Mutating a nanobody against a DUF952 domain protein

The binder covers a surface made of two short helical stretches, nearby loops and a little β-strand, with hydrophobic side chains in the middle and polar ones around the rim. The target is a DUF952 domain-containing protein from the Terrabacteria group, and the binder is a 125-residue nanobody. All structures and outcomes here are computed predictions, with no experimental check.

Target sequence: MSMILHIAYRAQWERGQAEGAYQAESLATQGFIHTSRPDQLLGVANAIFKGQTDLVLLYVDPGKVSAEIKYEVPSGSHEAFPHIYGLLSTSAVIKVVDFLPDDNGLFALPADLASPE

Starting nanobody: QVQLQESGGGLVQAGGSLRLSCAASGRTSSIFAYGWFRKAPGKEREFVAAIYWRAGTTYYADSVKGRFAFSRDNAKNTVYLQMNSLKPEDTAVYYCVAGDPWFGGIYDEKDYNYWGQGTQVTVSS

The two are predicted to dock like this:
């Protein structure tokens, strides 16, 4: 799987679409945009974003990202996550879906990510 | 800029309880997580508990699991640490922390950008 995923607040994504480039607050505060592999998505979603209804999921083609992508292991983790060190051109975002929790506030993988490929 | 103010520390007998409070002010909308670390004399500073603010998911050090409970009051931008069944080894300065630790980074003090001044908890035997 070469695709990486970003959980975005809808308002921030819409602003990025108007401007041609998306940025999350982490770009200003940490220097990069957080992304996940498909197998990492639900852990992040259910730990950090549980219950939130103002989200979209961005499907990012890393080959179209002009900024450097580094796989880095956060402190206290055994697992590397992809970090985009710069603005994310909206042309690198190949799909956007509403990312809504169930009645218990928990997320499931979208159907197109649930298939092993 | 976020400011954190702890309160609720003090002296308590072993087996007793205390509730720590941490009020956050400033630009709190960017904060993903709040937590507590503690520093005991002669020991390294250590993780105690944390919460992802909007999600409500809580994490605890093994040494306090089942005795301490983290909670929040969204309207007051305040988090609480209820400490029950206190032991002399819980004696420490307790620091409230805030930041945006990613998944897995919730336990690491360097993932928290903002630190309170600390509040002393002393558990007498």
């Amino acid at each position: 799987m070469s695709m990486i995923l970003h959980i975005a607040y809808r308002a921030q994504w819409e602003r990025g679409q108007a401007e041609g480039a998306y940025q999350a607050e982490s770009l200003a505060t940490q220097g990069f945009i957080h992304t996940s592999r498909p197998d990492q998505l639900l852990g992040v979603a259910n730990a950090i974003f549980k219950g939130q209804t103002d989200l979209v999921l961005l499907y990012v083609d890393p080959g179209k990202v002009s900024a450097e992508i580094k796989y880095e292991v956060p402190s206290g983790s055994h697992e590397a996550f992809p970090h985009i060190y710069g603005l994310l051109s909206t042309s690198a975002v190949i799909k956007v879906v509403d990312f809504l929790p169930d009645d218990n506030g928990l997320f499931a993988l979208p159907a197109d990510l649930a298939s092993p490929e | 800029q976020v400011q954190l103010q702890e309160s609720g520390g003090g002296l308590v007998q072993a087996g007793g309880s205390l509730r720590l409070s941490c009020a956050a002010s400033g630009r709190t909308s960017s904060i993903f997580a709040y937590g507590w670390f503690r520093k005991a004399p002669g020991k390294e500073r250590e993780f105690v508990a944390a919460i992802y603010w909007r999600a409500g998911t809580t994490y605890y050090a093994d040494s306090v699991k089942g005795r301490f409970a983290f909670s929040r009051d969204n309207a007051k931008n305040t988090v609480y640490l209820q400490m029950n069944s206190l032991k002399p080894e819980d004696t420490a300065v307790y620091y409230c922390v805030a930041g945006d630790p990613w998944f897995g980074g919730i336990y690491d003090e360097k993932d928290y950008n903002y630190w309170g001044q600390g509040t002393q908890v002393t558990v007498s035997s």

Residues are numbered sequentially along each chain, not by an antibody scheme. Each trial mutates the template, meaning the best design so far, and is compared with it.

1. The first trial is R54→N in CDR2, and predicted affinity goes down. The binder's R54 lies against target Q52, hydrogen bonds to it, and forms a salt bridge with the target's D54. Asparagine is shorter and uncharged, so it probably cannot replace that reach or the charge pairing. The mutant has no reliable modelled placement, so its contacts are unknown.

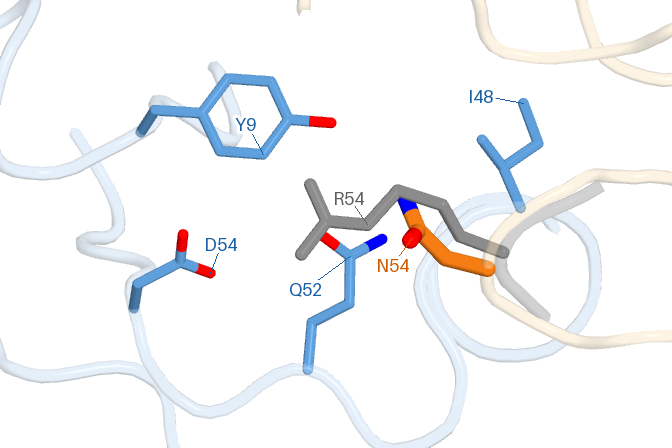
R54→N near target Y9, I48, Q52 and D54, with the old side chain gray, the new one orange and target residues blue. Only one of the repeated predictions is pictured each time, with dashes for its possible hydrogen bonds; the text counts only contacts that most of the models share.

2. D100→E in CDR3 likely leaves complex formation unaffected. The aspartate hydrogen bonds to target T29. Glutamate, one carbon longer, instead rests against target E25 and bonds to the backbone of S26, while its own backbone bonds to Q30. This looks like an even trade of polar contacts, and the starting design remains the template.

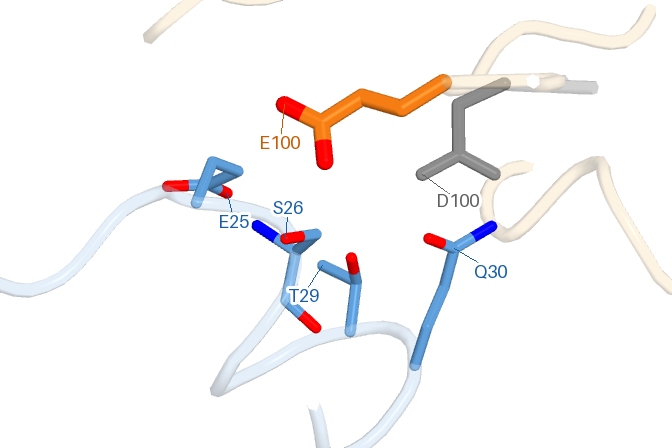
D100→E with target E25, S26, T29 and Q30.

3. With G105→S applied in CDR3, binding is presumably reduced. The glycine only grazes target S75, and the serine variant cannot be placed on the target with confidence. Glycine allows backbone shapes that other residues find costly, which might matter in this version of the loop, but the contacts do not explain the loss.

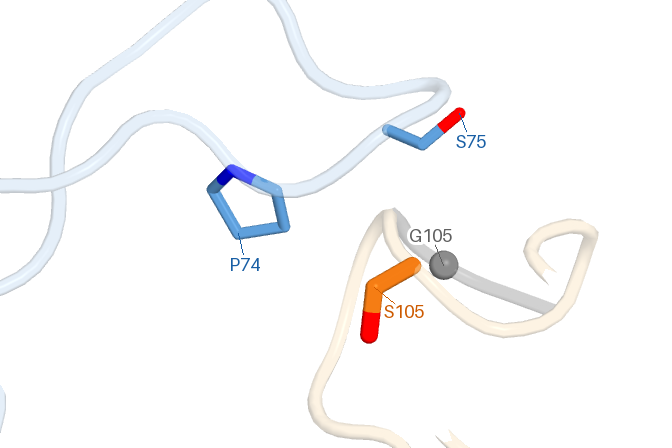
G105→S beside target P74 and S75.

4. The variant with Y52→T in CDR2 and D100→N in CDR3 is predicted to be a weaker binder than the template. Y52 lays its ring against target A47 and I48, a patch that the much smaller threonine would struggle to cover. Asparagine keeps the size of D100 but loses its charge, which could weaken the bond to target T29. No dependable complex emerges, and either mutation could be responsible.

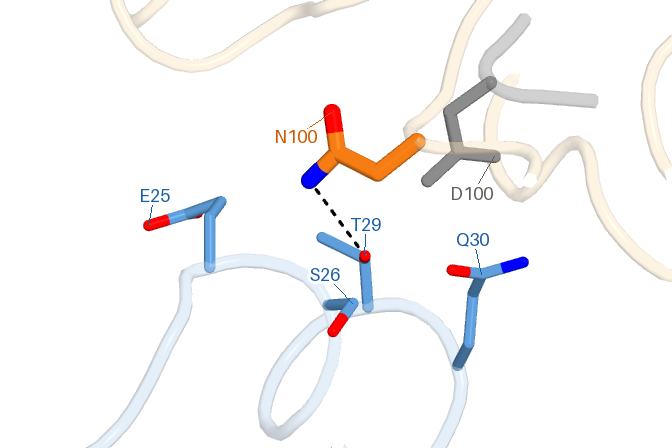
D100→N with target E25, S26, T29 and Q30.

5. Carrying F32→R in CDR1 and F103→Y in CDR3, the binder is expected to attach much more firmly. R32 leans on target I48 as the phenylalanine did, since arginine's carbon chain can cover a hydrophobic residue while its charged tip stays solvated. Y103 keeps the old ring's contacts with target G43, V44 and A47 and also reaches F81. Next door, the binder's W102 picks up target F49.

A better fit of CDR3 against the hydrophobic center is a plausible cause, though neither mutation is tried alone and the credit cannot be divided. Both are carried into the new template.

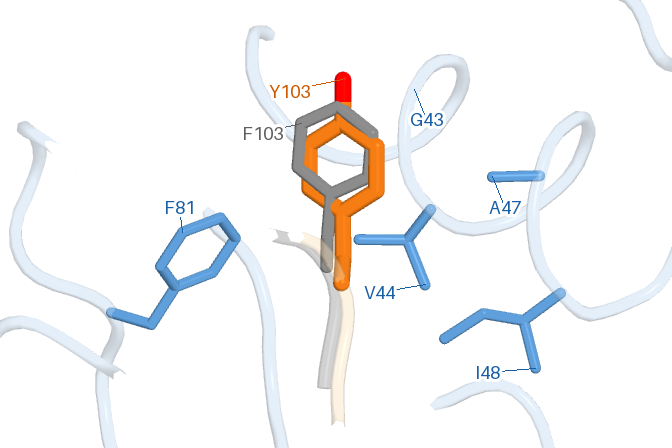
F103→Y with target G43, V44, A47, I48 and F81.

6. D100→E, now on the updated template, should come out ahead if tested. Here the aspartate already bonds to target T29 and, through its backbone, to Q30. Glutamate keeps both bonds and also nestles against both residues. Elsewhere, the binder's R54 gains a hydrogen bond to target Y9, and W102 settles against F81, a contact missing from the current template.

The same mutation was neutral in trial 2, where it gave up the T29 bond. The changes at 32 and 103 may position the loop so that the extra length adds contact without that sacrifice. E100 joins the template.

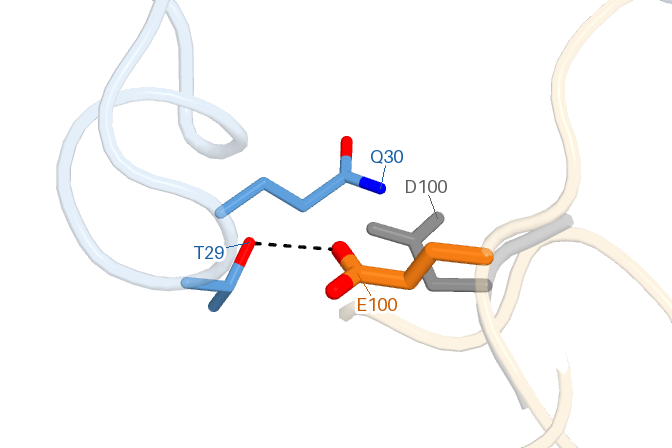
D100→E with target T29 and Q30.

7. Predicted affinity for the variant with A55→G in CDR2 and W102→F in CDR3 drops sharply. A55 sits against target I48 and K50, whereas glycine, lacking the methyl group, only skims those residues and Q52. W102 spans target H34, V44, I48, F49 and F81, and the smaller phenylalanine keeps these except for F49. Both mutations take nonpolar bulk away from the area around I48, which probably loosens the fit, but their separate costs are unknown.

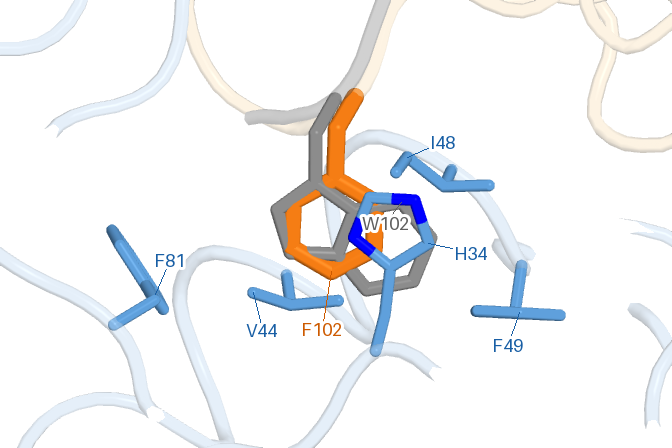
W102→F among target H34, V44, I48, F49 and F81.

8. Combining R54→I in CDR2 with G105→K in CDR3 likely disfavors complex formation, and by a wide margin. In the template, R54 hydrogen bonds to target Y9 and lies along both Y9 and Q52. Isoleucine still meets Q52, but it has no polar group and loses Y9 altogether. K105 makes fuller contact than glycine, against target P74 and S75. Losing the arginine is a reasonable suspect given trial 1, although the lysine could also be doing harm.

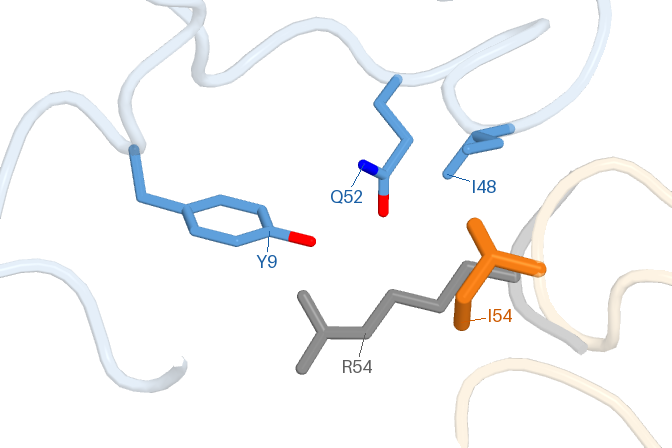
R54→I with target Y9, I48 and Q52.

9. With S29→K applied in CDR1, binding is presumably maintained. Serine and lysine alike only brush target E25. Opposite charges might look like a natural pair, but no salt bridge appears, and exposed charges at the rim are well screened by water. The template keeps S29.

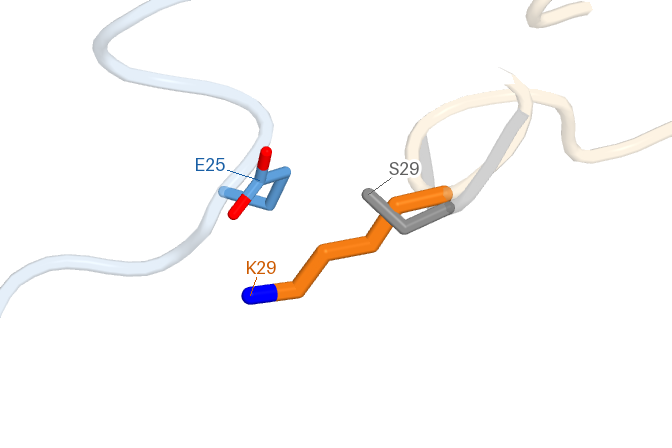
S29→K near target E25.

10. The A55→R variant is predicted to be a much weaker binder than the template. This CDR2 alanine tucks against target I48 and K50. Arginine is far bulkier and would bring a positive charge close to that lysine, so crowding and repulsion are both possible. They remain inferences, because the model finds no trustworthy arrangement for this complex.

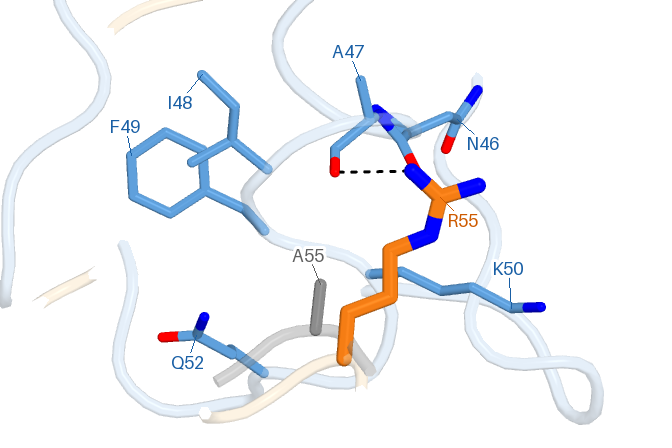
A55→R with target N46, A47, I48, F49, K50 and Q52.

11. Carrying R54→E, the binder is expected to attach less firmly. Glutamate loses the arginine's hydrogen bond and close contact with target Y9 and keeps only a glancing touch on Q52. Neutral asparagine also fared worse here, as did the variant containing isoleucine, so charge reversal is unlikely to be the whole explanation. What all these replacements lack is arginine's long reach and its positively charged, hydrogen-donating tip.

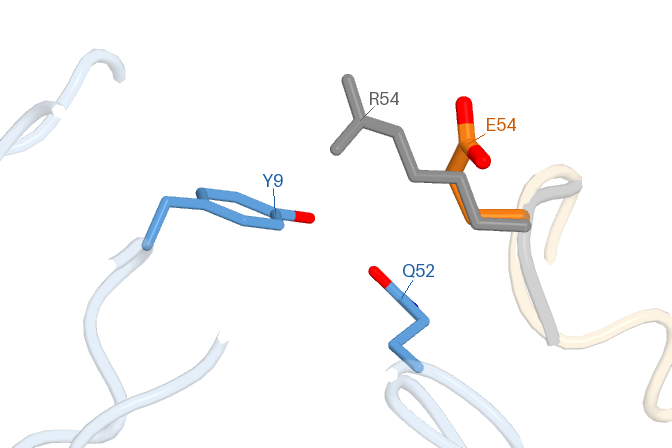
R54→E with target Y9 and Q52.

12. If S29→E is tested, it should come out level with the template. The glutamate has the same marginal contact with target E25 that serine does. Since neither a positive nor a negative side chain shifts the prediction, this CDR1 position seems too loosely engaged for charge to matter.

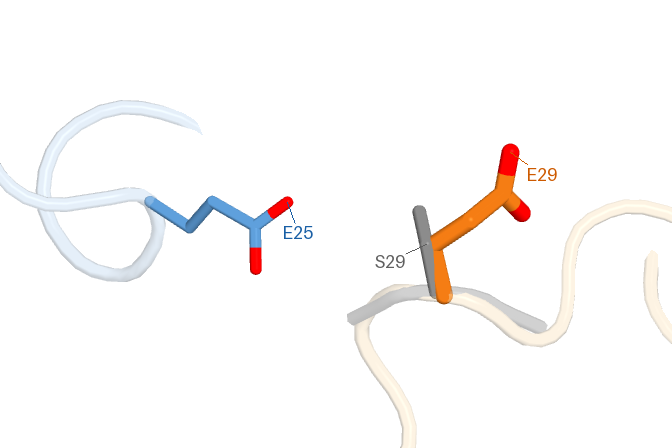
S29→E near target E25.

13. Predicted affinity for the E100→N variant falls steeply. E100 fits against target T29 and Q30, bonding to the first with its side chain and the second with its backbone. Asparagine loses those bonds and hardly reaches either residue. Aspartate is about as short as asparagine yet held both bonds in trial 6, which suggests that the carboxylate matters as well as the length.

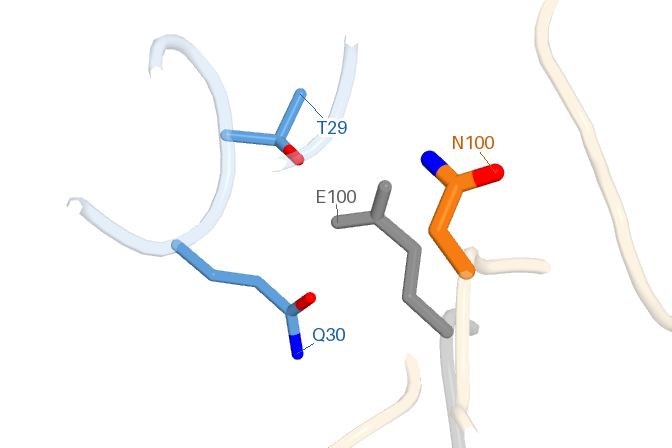
E100→N with target T29 and Q30.

14. S29→L together with S30→G, both in CDR1, likely leaves complex formation unaffected. Leucine makes closer contact with target E25 than serine did, while glycine keeps the faint contact that S30 had with E25 and T29. In CDR2, the binder's T57 also comes to rest against target A47. These additions bring no net predicted gain, perhaps because they bury little surface, and neither mutation is kept.

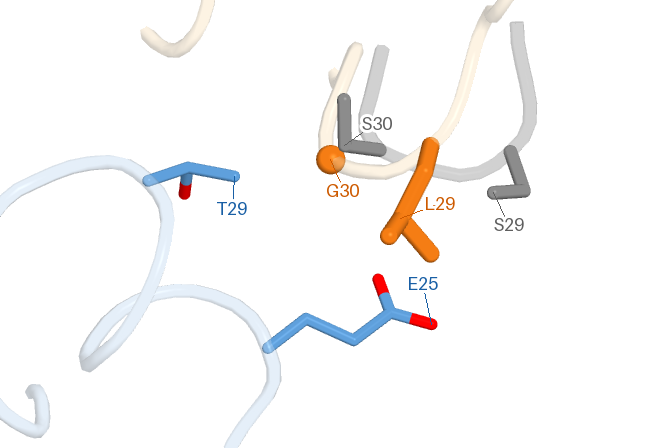
S29→L and S30→G near target E25 and T29.

15. With G105→V applied, binding is presumably maintained. Where glycine just skims target S75, valine lies against P74, G76 and S77. That loop is probably too exposed for a hydrophobic group to earn much. Valine's tolerance also argues against a strict need for glycine, so the loss with serine in trial 3 may be particular to that side chain or to the earlier template. G105 stays.

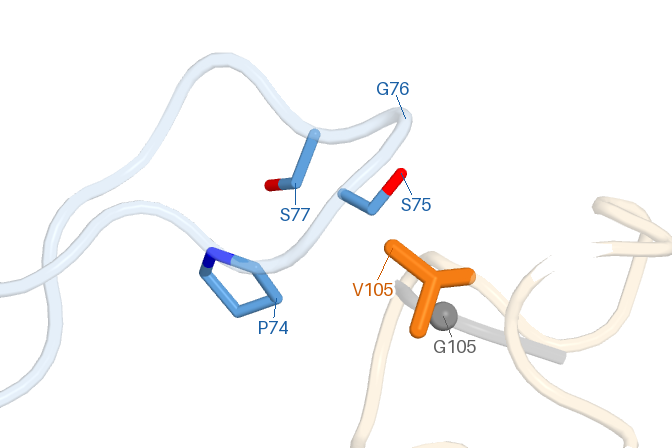
G105→V with target P74, S75, G76 and S77.

The best design overall comes from trial 6 and carries F32→R, D100→E and F103→Y. It is predicted to bind far better than the starting nanobody, with moderate confidence in the modelled interface.

Final sequence: QVQLQESGGGLVQAGGSLRLSCAASGRTSSIRAYGWFRKAPGKEREFVAAIYWRAGTTYYADSVKGRFAFSRDNAKNTVYLQMNSLKPEDTAVYYCVAGEPWYGGIYDEKDYNYWGQGTQVTVSS

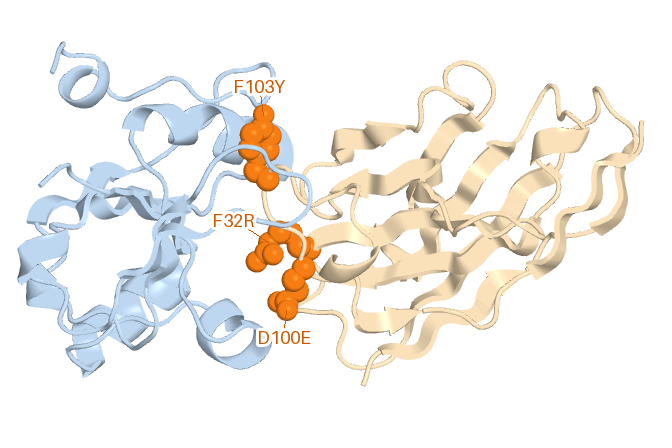
The whole final complex, with the target pale blue, the binder pale orange and side chains that differ from the start shown as orange spheres.

For this target, the predictions favor large aromatic side chains over the hydrophobic center. The binder's W102 covers target H34, V44, I48, F49 and F81, while Y103 covers G43, V44 and A47. Binder residues Y52, R32 and A55 close in around target I48. The evidence for R32, Y52, W102 and Y103 comes from paired mutations, so their individual contributions are uncertain.

At the polar rim, the predictions favor glutamate at binder position 100, facing target T29 and Q30, and arginine at 54, reaching Y9 and Q52. The binder's T57 bonds to the backbone of target A47 and its D108 to S75, though neither is ever mutated. Binder position 29 accepts varied chemistry without benefit, and extra contact from 30's neighbor or from 105 brings no predicted gain. The changes to avoid are replacing R54, putting asparagine at 100, placing a bulky positive residue at 55, and shrinking 55 and 102 together.